# Interface recognition between a minibinder and an M67 metallopeptidase

The target was an M67 family metallopeptidase from Algoriphagus.

Target sequence: MLCITSSVFHQLLDEVEMVPEESCGFLFGKTENGDTKICEIMPVSNVSPDNKEVRFLIDGKDFMRAEKLADDNNLNLTGIYHTHLINSAYPSETDRVSAFPNFSYLIIAIPNLKYSDMKFWKLNKSNQFEEEAFRILN

Starting minibinder: MDYRAEIRRLIEVIKRNPNNEEILREVSKEFRVLGAFLVENGLKAKLVEQGDPDLKELMDLMREHPGIGMRH

Predicted starting complex, target first:
Amino acid sequence: MLCITSSVFHQLLDEVEMVPEESCGFLFGKTENGDTKICEIMPVSNVSPDNKEVRFLIDGKDFMRAEKLADDNNLNLTGIYHTHLINSAYPSETDRVSAFPNFSYLIIAIPNLKYSDMKFWKLNKSNQFEEEAFRILN
Amino acid sequence: MDYRAEIRRLIEVIKRNPNNEEILREVSKEFRVLGAFLVENGLKAKLVEQGDPDLKELMDLMREHPGIGMRH
């Protein structure tokens, strides 16, 4: 079961609302008894050379930084979040081809720069995204 | 960087160490850094489109070890 803490949920909204470009970052969590709880995030710069209103790219140096942060805090690097400025939390073809196996991808829709929806996605064995059910915890 | 050689190297490390959690955790980190390099340089989309057998094999091996990188 995948969960995010209420603290992480509100922190994500604080980070992404009113930002007129796709923003992104890392998700960190712990897994106990088959349940994964995302309890920390690391916002990073979108370094896409393309139009950042419809594309994002995370720098390899930020990947290394995230791996170190996970190690230093005894957490797992669980996945990545990014925003869509349209009213759709569905992944693009670019999102799919860029995705890693065993990673959870949180897509946050912020039409008119305000949160409307978020969905988690994970690559299946056919290299296609499948939606992951999740809960927000108190 | 010879990313094809790096892909093949990671495949071999996994195959030789299928039950060593510490080694597989390090492989997972190396794979994500390699993956970021491939994305940054437009190479991952190209390799996926071409159906590159080495990248496909590495990704399949990573899926078979879903606990790679998990802390105990």

All structures and binding outcomes described here were predicted by computation, and none was measured.

## Helices 2 and 4 and the C-terminal loop

The first variant combined the binder replacements p.Glu40Gln and p.Arg63Phe. In helix 2, Glu40 had touched target Leu57 and hydrogen-bonded to the Gly60 backbone, close to Asp59; in helix 4, Arg63 had contacted target Pro101, Lys125 and Asn127. Predicted binding improved, and this variant became the parent, the design to be varied until another surpassed it. Binder Phe63 lay against target Pro101, Leu123, Asn124 and Lys125, while Gln40 retained target Leu57. Broader packing, relief of repulsion from Asp59, or both may have outweighed the hydrogen bonds lost.

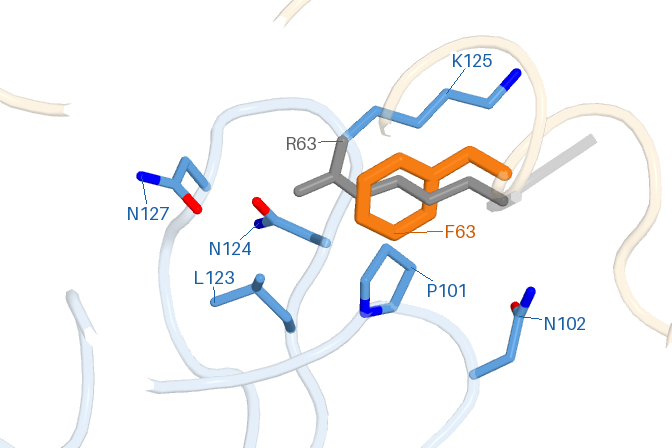
Replacement p.Arg63Phe beside target Pro101, Leu123 and Lys125, with the old side chain gray, the new one orange and target residues blue. Here and below, any dashes link polar atoms that lie close in one sampled model; the text counts only contacts that most of the models share.

Next came p.Phe63Asn, at that same patch, with p.Arg71Glu. In the binder's C-terminal loop, Arg71 had formed a salt bridge with target Asp71 and contacted Asn74 and Asn76. Placed in the parent, the pair shifted predicted binding sharply downward. Both new residues only grazed the target, suggesting that asparagine covered the patch poorly and that glutamate was ill suited to an acidic partner.

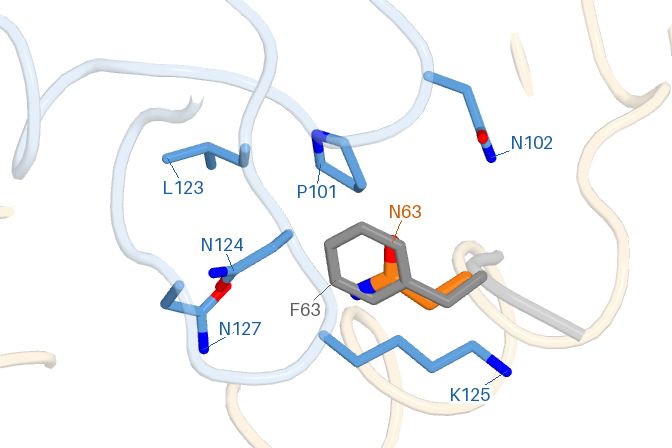
Replacement p.Phe63Asn near target Pro101, Asn124 and Lys125.

Replacements p.Arg32Lys and p.Gly35Lys both fell in helix 2. Arg32 had paired with target Glu67 while resting on target Phe63, Phe100 and Phe103; Gly35 had just brushed Phe100. Computed binding came out far weaker than for the parent. No reliable bound arrangement emerged, so contacts could not explain the loss.

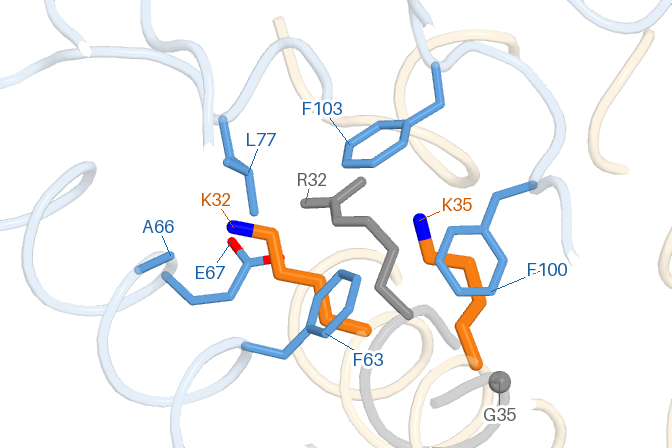
Replacements p.Arg32Lys and p.Gly35Lys, laid onto the parent's pose, with target Glu67, Phe100 and Phe103.

Another variant altered that arginine with p.Arg32Tyr and added p.Met70Tyr, where methionine had touched target Thr31. Binding was predicted to be reduced. Binder Tyr32 kept the phenylalanine contacts and hydrogen-bonded to the target's Pro101 backbone, while Tyr70 moved to target Asn76 and Leu77. These contacts may not have repaid the lost salt bridge to Glu67.

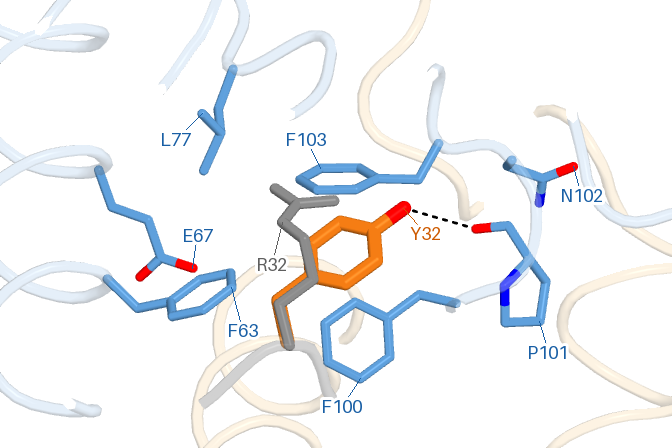
Replacement p.Arg32Tyr among target Phe63, Glu67, Phe100 and Pro101.

The reversion p.Phe63Arg accompanied p.Arg71His, altering the ring on the target's Pro101 patch and the partner of target Asp71. Together they shifted modelled binding very unfavorably. Binder Arg63 regained its hydrogen bond to target Asn127 but packed only against Pro101, and His71 offered Asp71 a hydrogen bond in place of a salt bridge. Either exchange could have been costly.

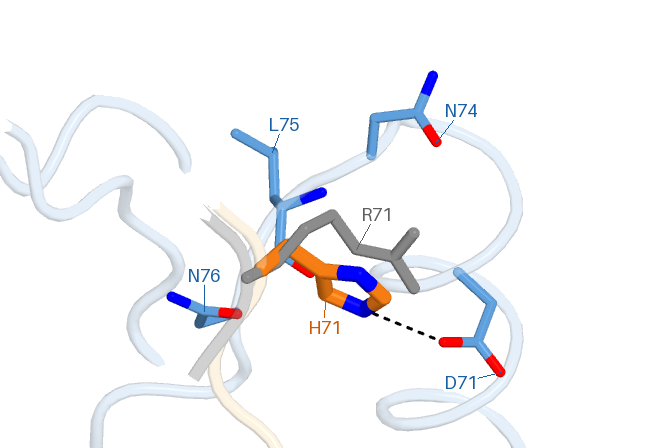
Replacement p.Arg71His beside target Asp71, Leu75 and Asn76.

Replacement p.Lys29Asn was paired with p.Phe63Leu. Binder Lys29 had lain against target Glu67 and bridged to Asp71, while Phe63 had covered the Pro101 patch. Predicted binding came out much weaker than for the parent. Asn29 lost the salt bridge, and Leu63 reached target Pro101 and Leu123 but not Asn124 or Lys125, hinting that size mattered there as well as hydrophobicity.

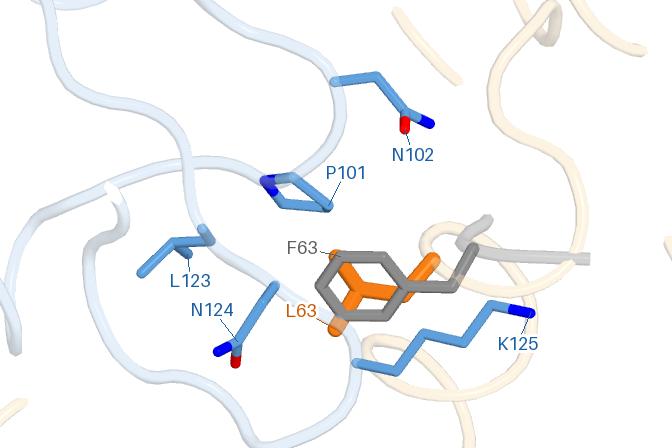
Replacement p.Phe63Leu with target Pro101, Leu123, Asn124 and Lys125.

The next variant carried p.Arg32Phe, at the partner of target Glu67, and p.Pro66Gly, at a loop residue that had skimmed target Asn102. Expected binding was greatly reduced. The binder could not be placed with confidence; loss of charge and a more flexible loop were possible causes only.

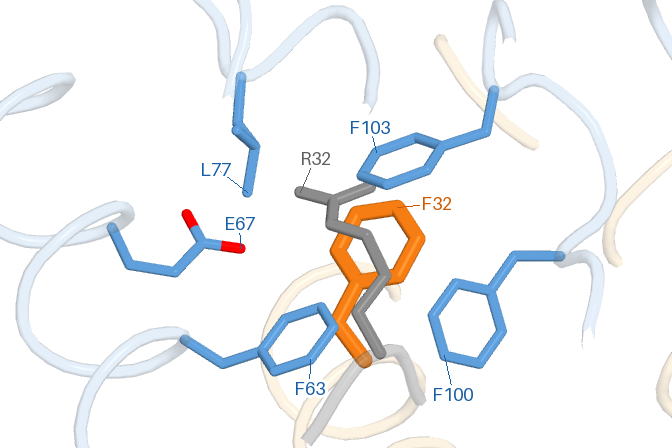
Replacement p.Arg32Phe near target Phe63, Glu67 and Phe103.

## The face of helix 2 and the edge near target Thr31

Replacements p.Val33Ile and p.Met70Glu changed residues that had rested on target Met64 and Thr31, respectively. Placed in the parent, they shifted predicted binding favorably, and both were carried forward. Binder Ile33 reached target Glu67 as well as Met64, Glu70 stayed on Thr31, and Gln40 gained a hydrogen bond to the target's Gly60 backbone. The larger isoleucine plausibly filled the interface better, although its effect was not isolated.

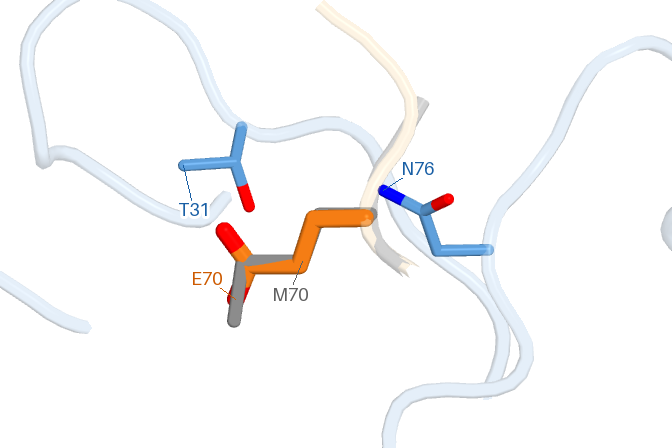
Replacement p.Met70Glu beside target Thr31 and Asn76.

The loop then received p.Glu70Phe and p.Arg71Met, where glutamate had touched target Thr31 and arginine had engaged Asp71, Asn74, Leu75 and Asn76. Computed binding came out far weaker than for the new parent. Binder Phe70 made a backbone hydrogen bond to target Asn76, which Met71 scarcely reached. The loop had probably lost its polar anchor.

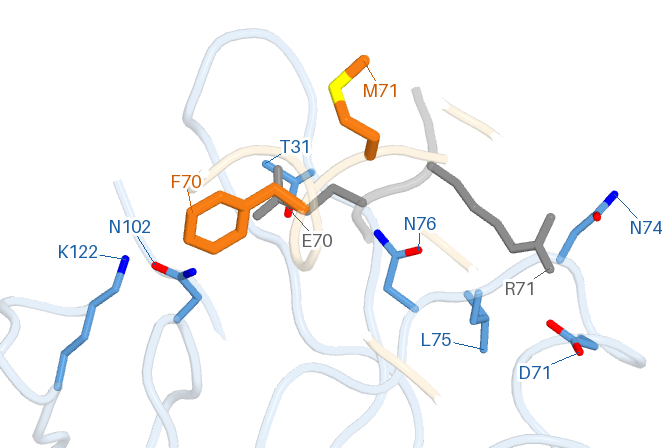
Replacements p.Glu70Phe and p.Arg71Met with target Thr31, Asp71 and Asn76.

Replacement p.Gln40His came with p.Gly69Asp. The glutamine had contacted target Leu57 and Gly60, and the glycine had lightly touched target Asn76. Predicted binding declined. Binder His40 kept Leu57 but lost the Gly60 hydrogen bond, Asp69 remained peripheral, and Ile33 left target Glu67. The lost contacts may have accounted for the decline.

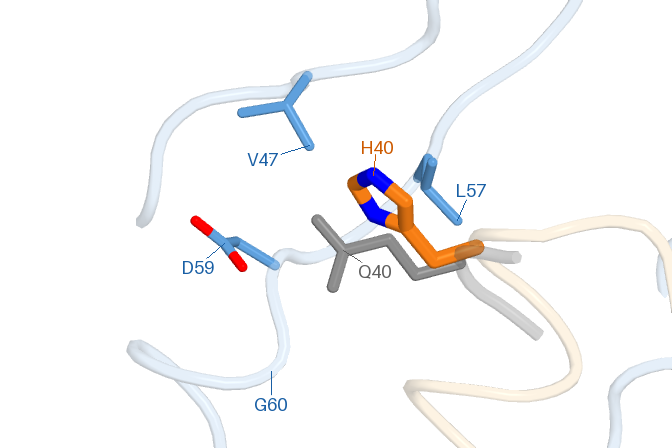
Replacement p.Gln40His near target Leu57, Asp59 and Gly60.

Replacements p.Lys29Arg and p.Arg32Met exchanged the helix 2 partners of target Asp71 and Glu67, respectively. They moved modelled binding steeply downward. Binder Arg29 preserved the lysine's contacts, whereas Met32 kept target Phe63 and Phe103 within reach but lost Glu67 and Phe100. Position 32 was thus the likelier cause, although binder Ile33 and Glu70 also lost contacts.

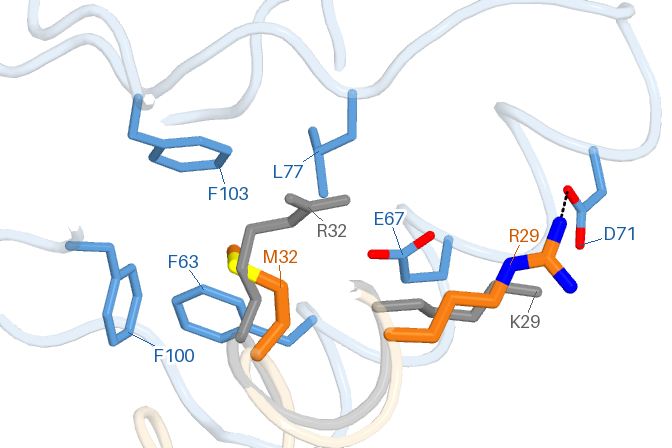
Replacements p.Arg32Met and p.Lys29Arg with target Glu67, Asp71 and Phe103.

In the variant bearing p.Gly35His and p.Glu70Ile, the outgoing glycine had grazed target Phe100 and the glutamate had rested on Thr31. Predicted binding came out far below the parent's. The model yielded no dependable complex, so crowding by histidine near Phe100 remained a conjecture.

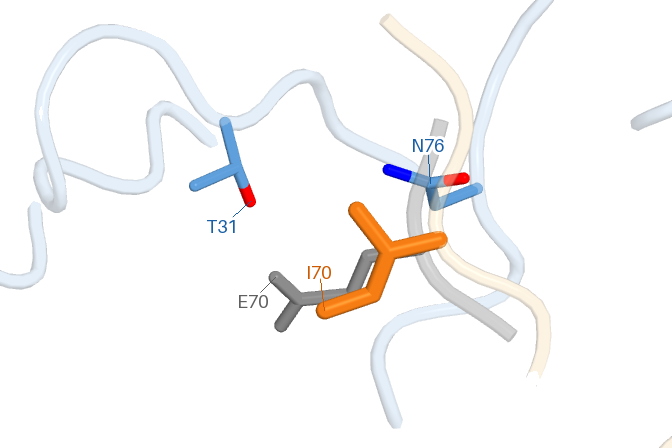
Replacement p.Glu70Ile near target Thr31 and Asn76.

Next, p.Phe31Leu was joined to p.Gln40Arg. Binder Phe31 had leaned on target Pro101, and Gln40 had contacted target Leu57 and Gly60. Binding was predicted to fall greatly. The binder's placement was uncertain, leaving no contacts from which to apportion the loss.

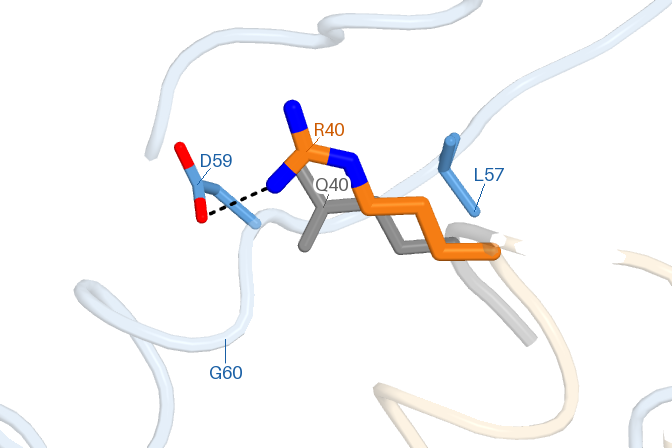
Replacement p.Gln40Arg with target Leu57, Asp59 and Gly60.

## Around target Val97 and Phe100

Replacement p.Lys44Met in helix 3 was combined with p.His72Asn. Lys44 had hydrogen-bonded to the backbone of target Val97, Ser98 and Ala99, while the terminal His72 had made no persistent contact. The pair shifted predicted binding favorably, giving a new parent. Binder Met44 settled on target Phe100, Ala45 gained contact with Val97, and Asn72 only brushed Thr31. Nonpolar packing may have been worth more than hydrogen bonds from a charged group that is costly to strip of water, though the two replacements were not separated.

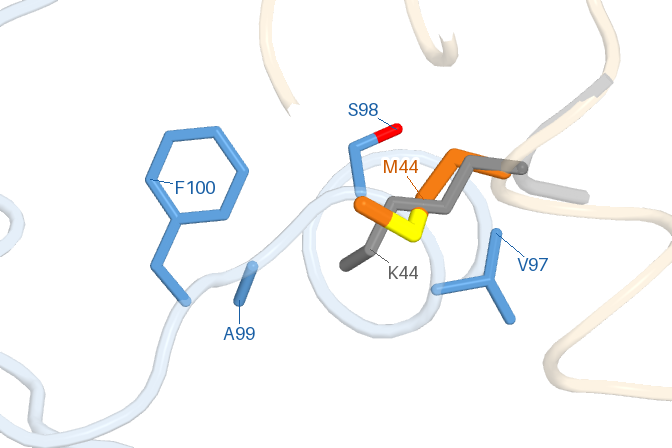
Replacement p.Lys44Met beside target Val97, Ser98, Ala99 and Phe100.

This parent received p.Phe31Leu and p.Arg71Ile. Its Phe31 had touched target Phe100 and Pro101, and its Arg71 had held target Asp71 and the nearby loop. Computed binding came out far weaker. No trustworthy arrangement was found, though both replacements removed chemistry that the parent had used, an aromatic ring and a positive charge.

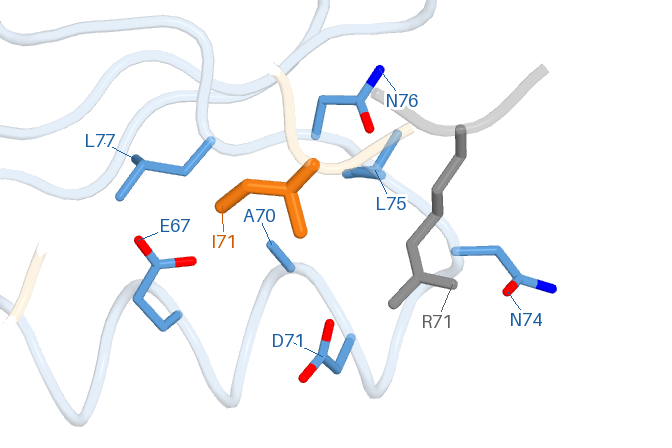
Replacement p.Arg71Ile, laid onto the parent's pose, with target Asp71, Asn74 and Asn76.

Replacements p.Gly35Thr and p.Gln40Asn altered the glycine skimming target Phe100 and the glutamine spanning target Leu57 and Gly60. Predicted binding was sharply reduced. Thr35 now pressed against Phe100, and Asn40 hydrogen-bonded to the target backbone at Ile58 and Gly60. However, binder Ile33 lost target Glu67, and binder Phe37 lost Gly60 and Met64, suggesting that local gains had disturbed the seating of helix 2.

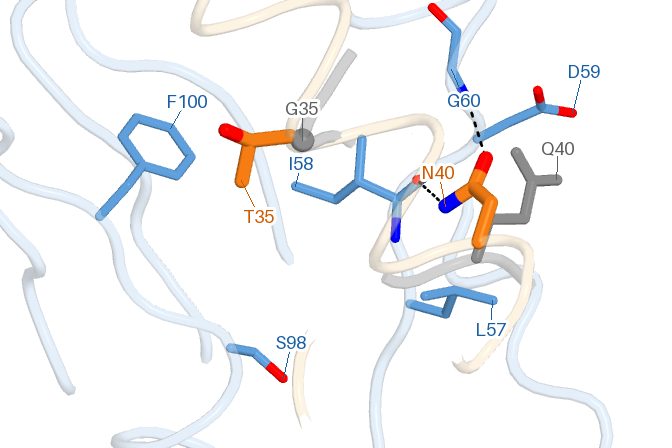
Replacements p.Gln40Asn and p.Gly35Thr with target Leu57, Ile58, Gly60 and Phe100.

Replacement p.Arg32Val was paired with p.Met44Arg. Both outgoing residues had touched target Phe100, and the arginine had also engaged Glu67 and Phe103. In the parent, the pair shifted expected binding very unfavorably. Binder Val32 met target Phe63 and Phe103 without a salt bridge, while Arg44 left Phe100 to hydrogen-bond with the target backbone at Val97 and Ala99. Losing both the ion pair and packing around Phe100 probably contributed.

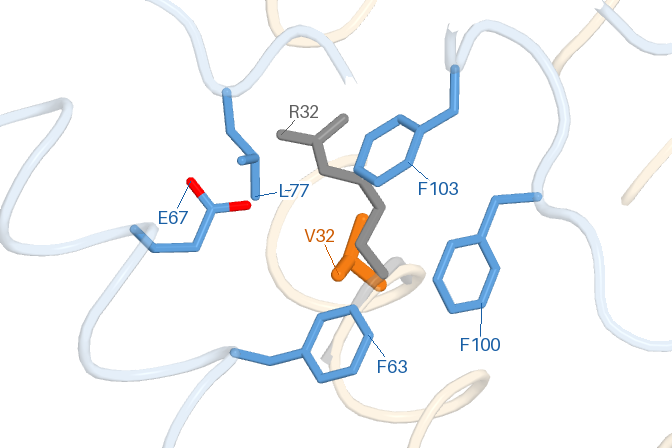
Replacement p.Arg32Val among target Phe63, Glu67, Phe100 and Phe103.

## The interface as a whole

The best design carried p.Val33Ile, p.Glu40Gln, p.Lys44Met, p.Arg63Phe, p.Met70Glu and p.His72Asn. Its interface was modelled with confidence, and its predicted binding was far better than that of the starting design.

Final sequence: MDYRAEIRRLIEVIKRNPNNEEILREVSKEFRILGAFLVQNGLMAKLVEQGDPDLKELMDLMFEHPGIGERN

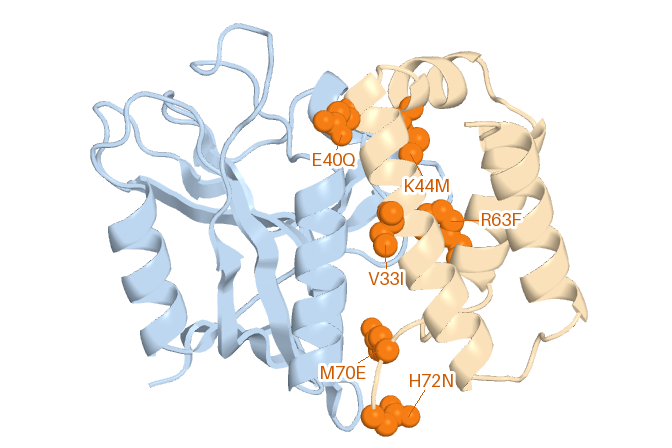
The final complex, with the target pale blue, the binder pale orange and side chains differing from the start as orange spheres.

Because replacements came in pairs, preferences at single positions remained inferences. The predictions favored positive charge facing the target's acidic helix: binder Arg32 for target Glu67, and binder Lys29 and Arg71 for target Asp71. Arginine seemed especially suited to position 32, where it combined an ion pair with packing on phenylalanines. Every variant replacing Arg32 or Arg71 was predicted to bind less well.

Around target Phe100 and Pro101, the predictions favored substantial nonpolar side chains, namely binder Phe31, Met44 and Phe63, supported by the unvaried Met59 and Met62. They also favored isoleucine at binder position 33, against target Met64, and neutral glutamine at 40, beside target Asp59. They disfavored adding a side chain at binder Gly35, giving up the aromatic rings at 31 and 63, placing bulky aromatic or branched residues at 70, and trading salt bridges or broad packing for additional hydrogen bonds.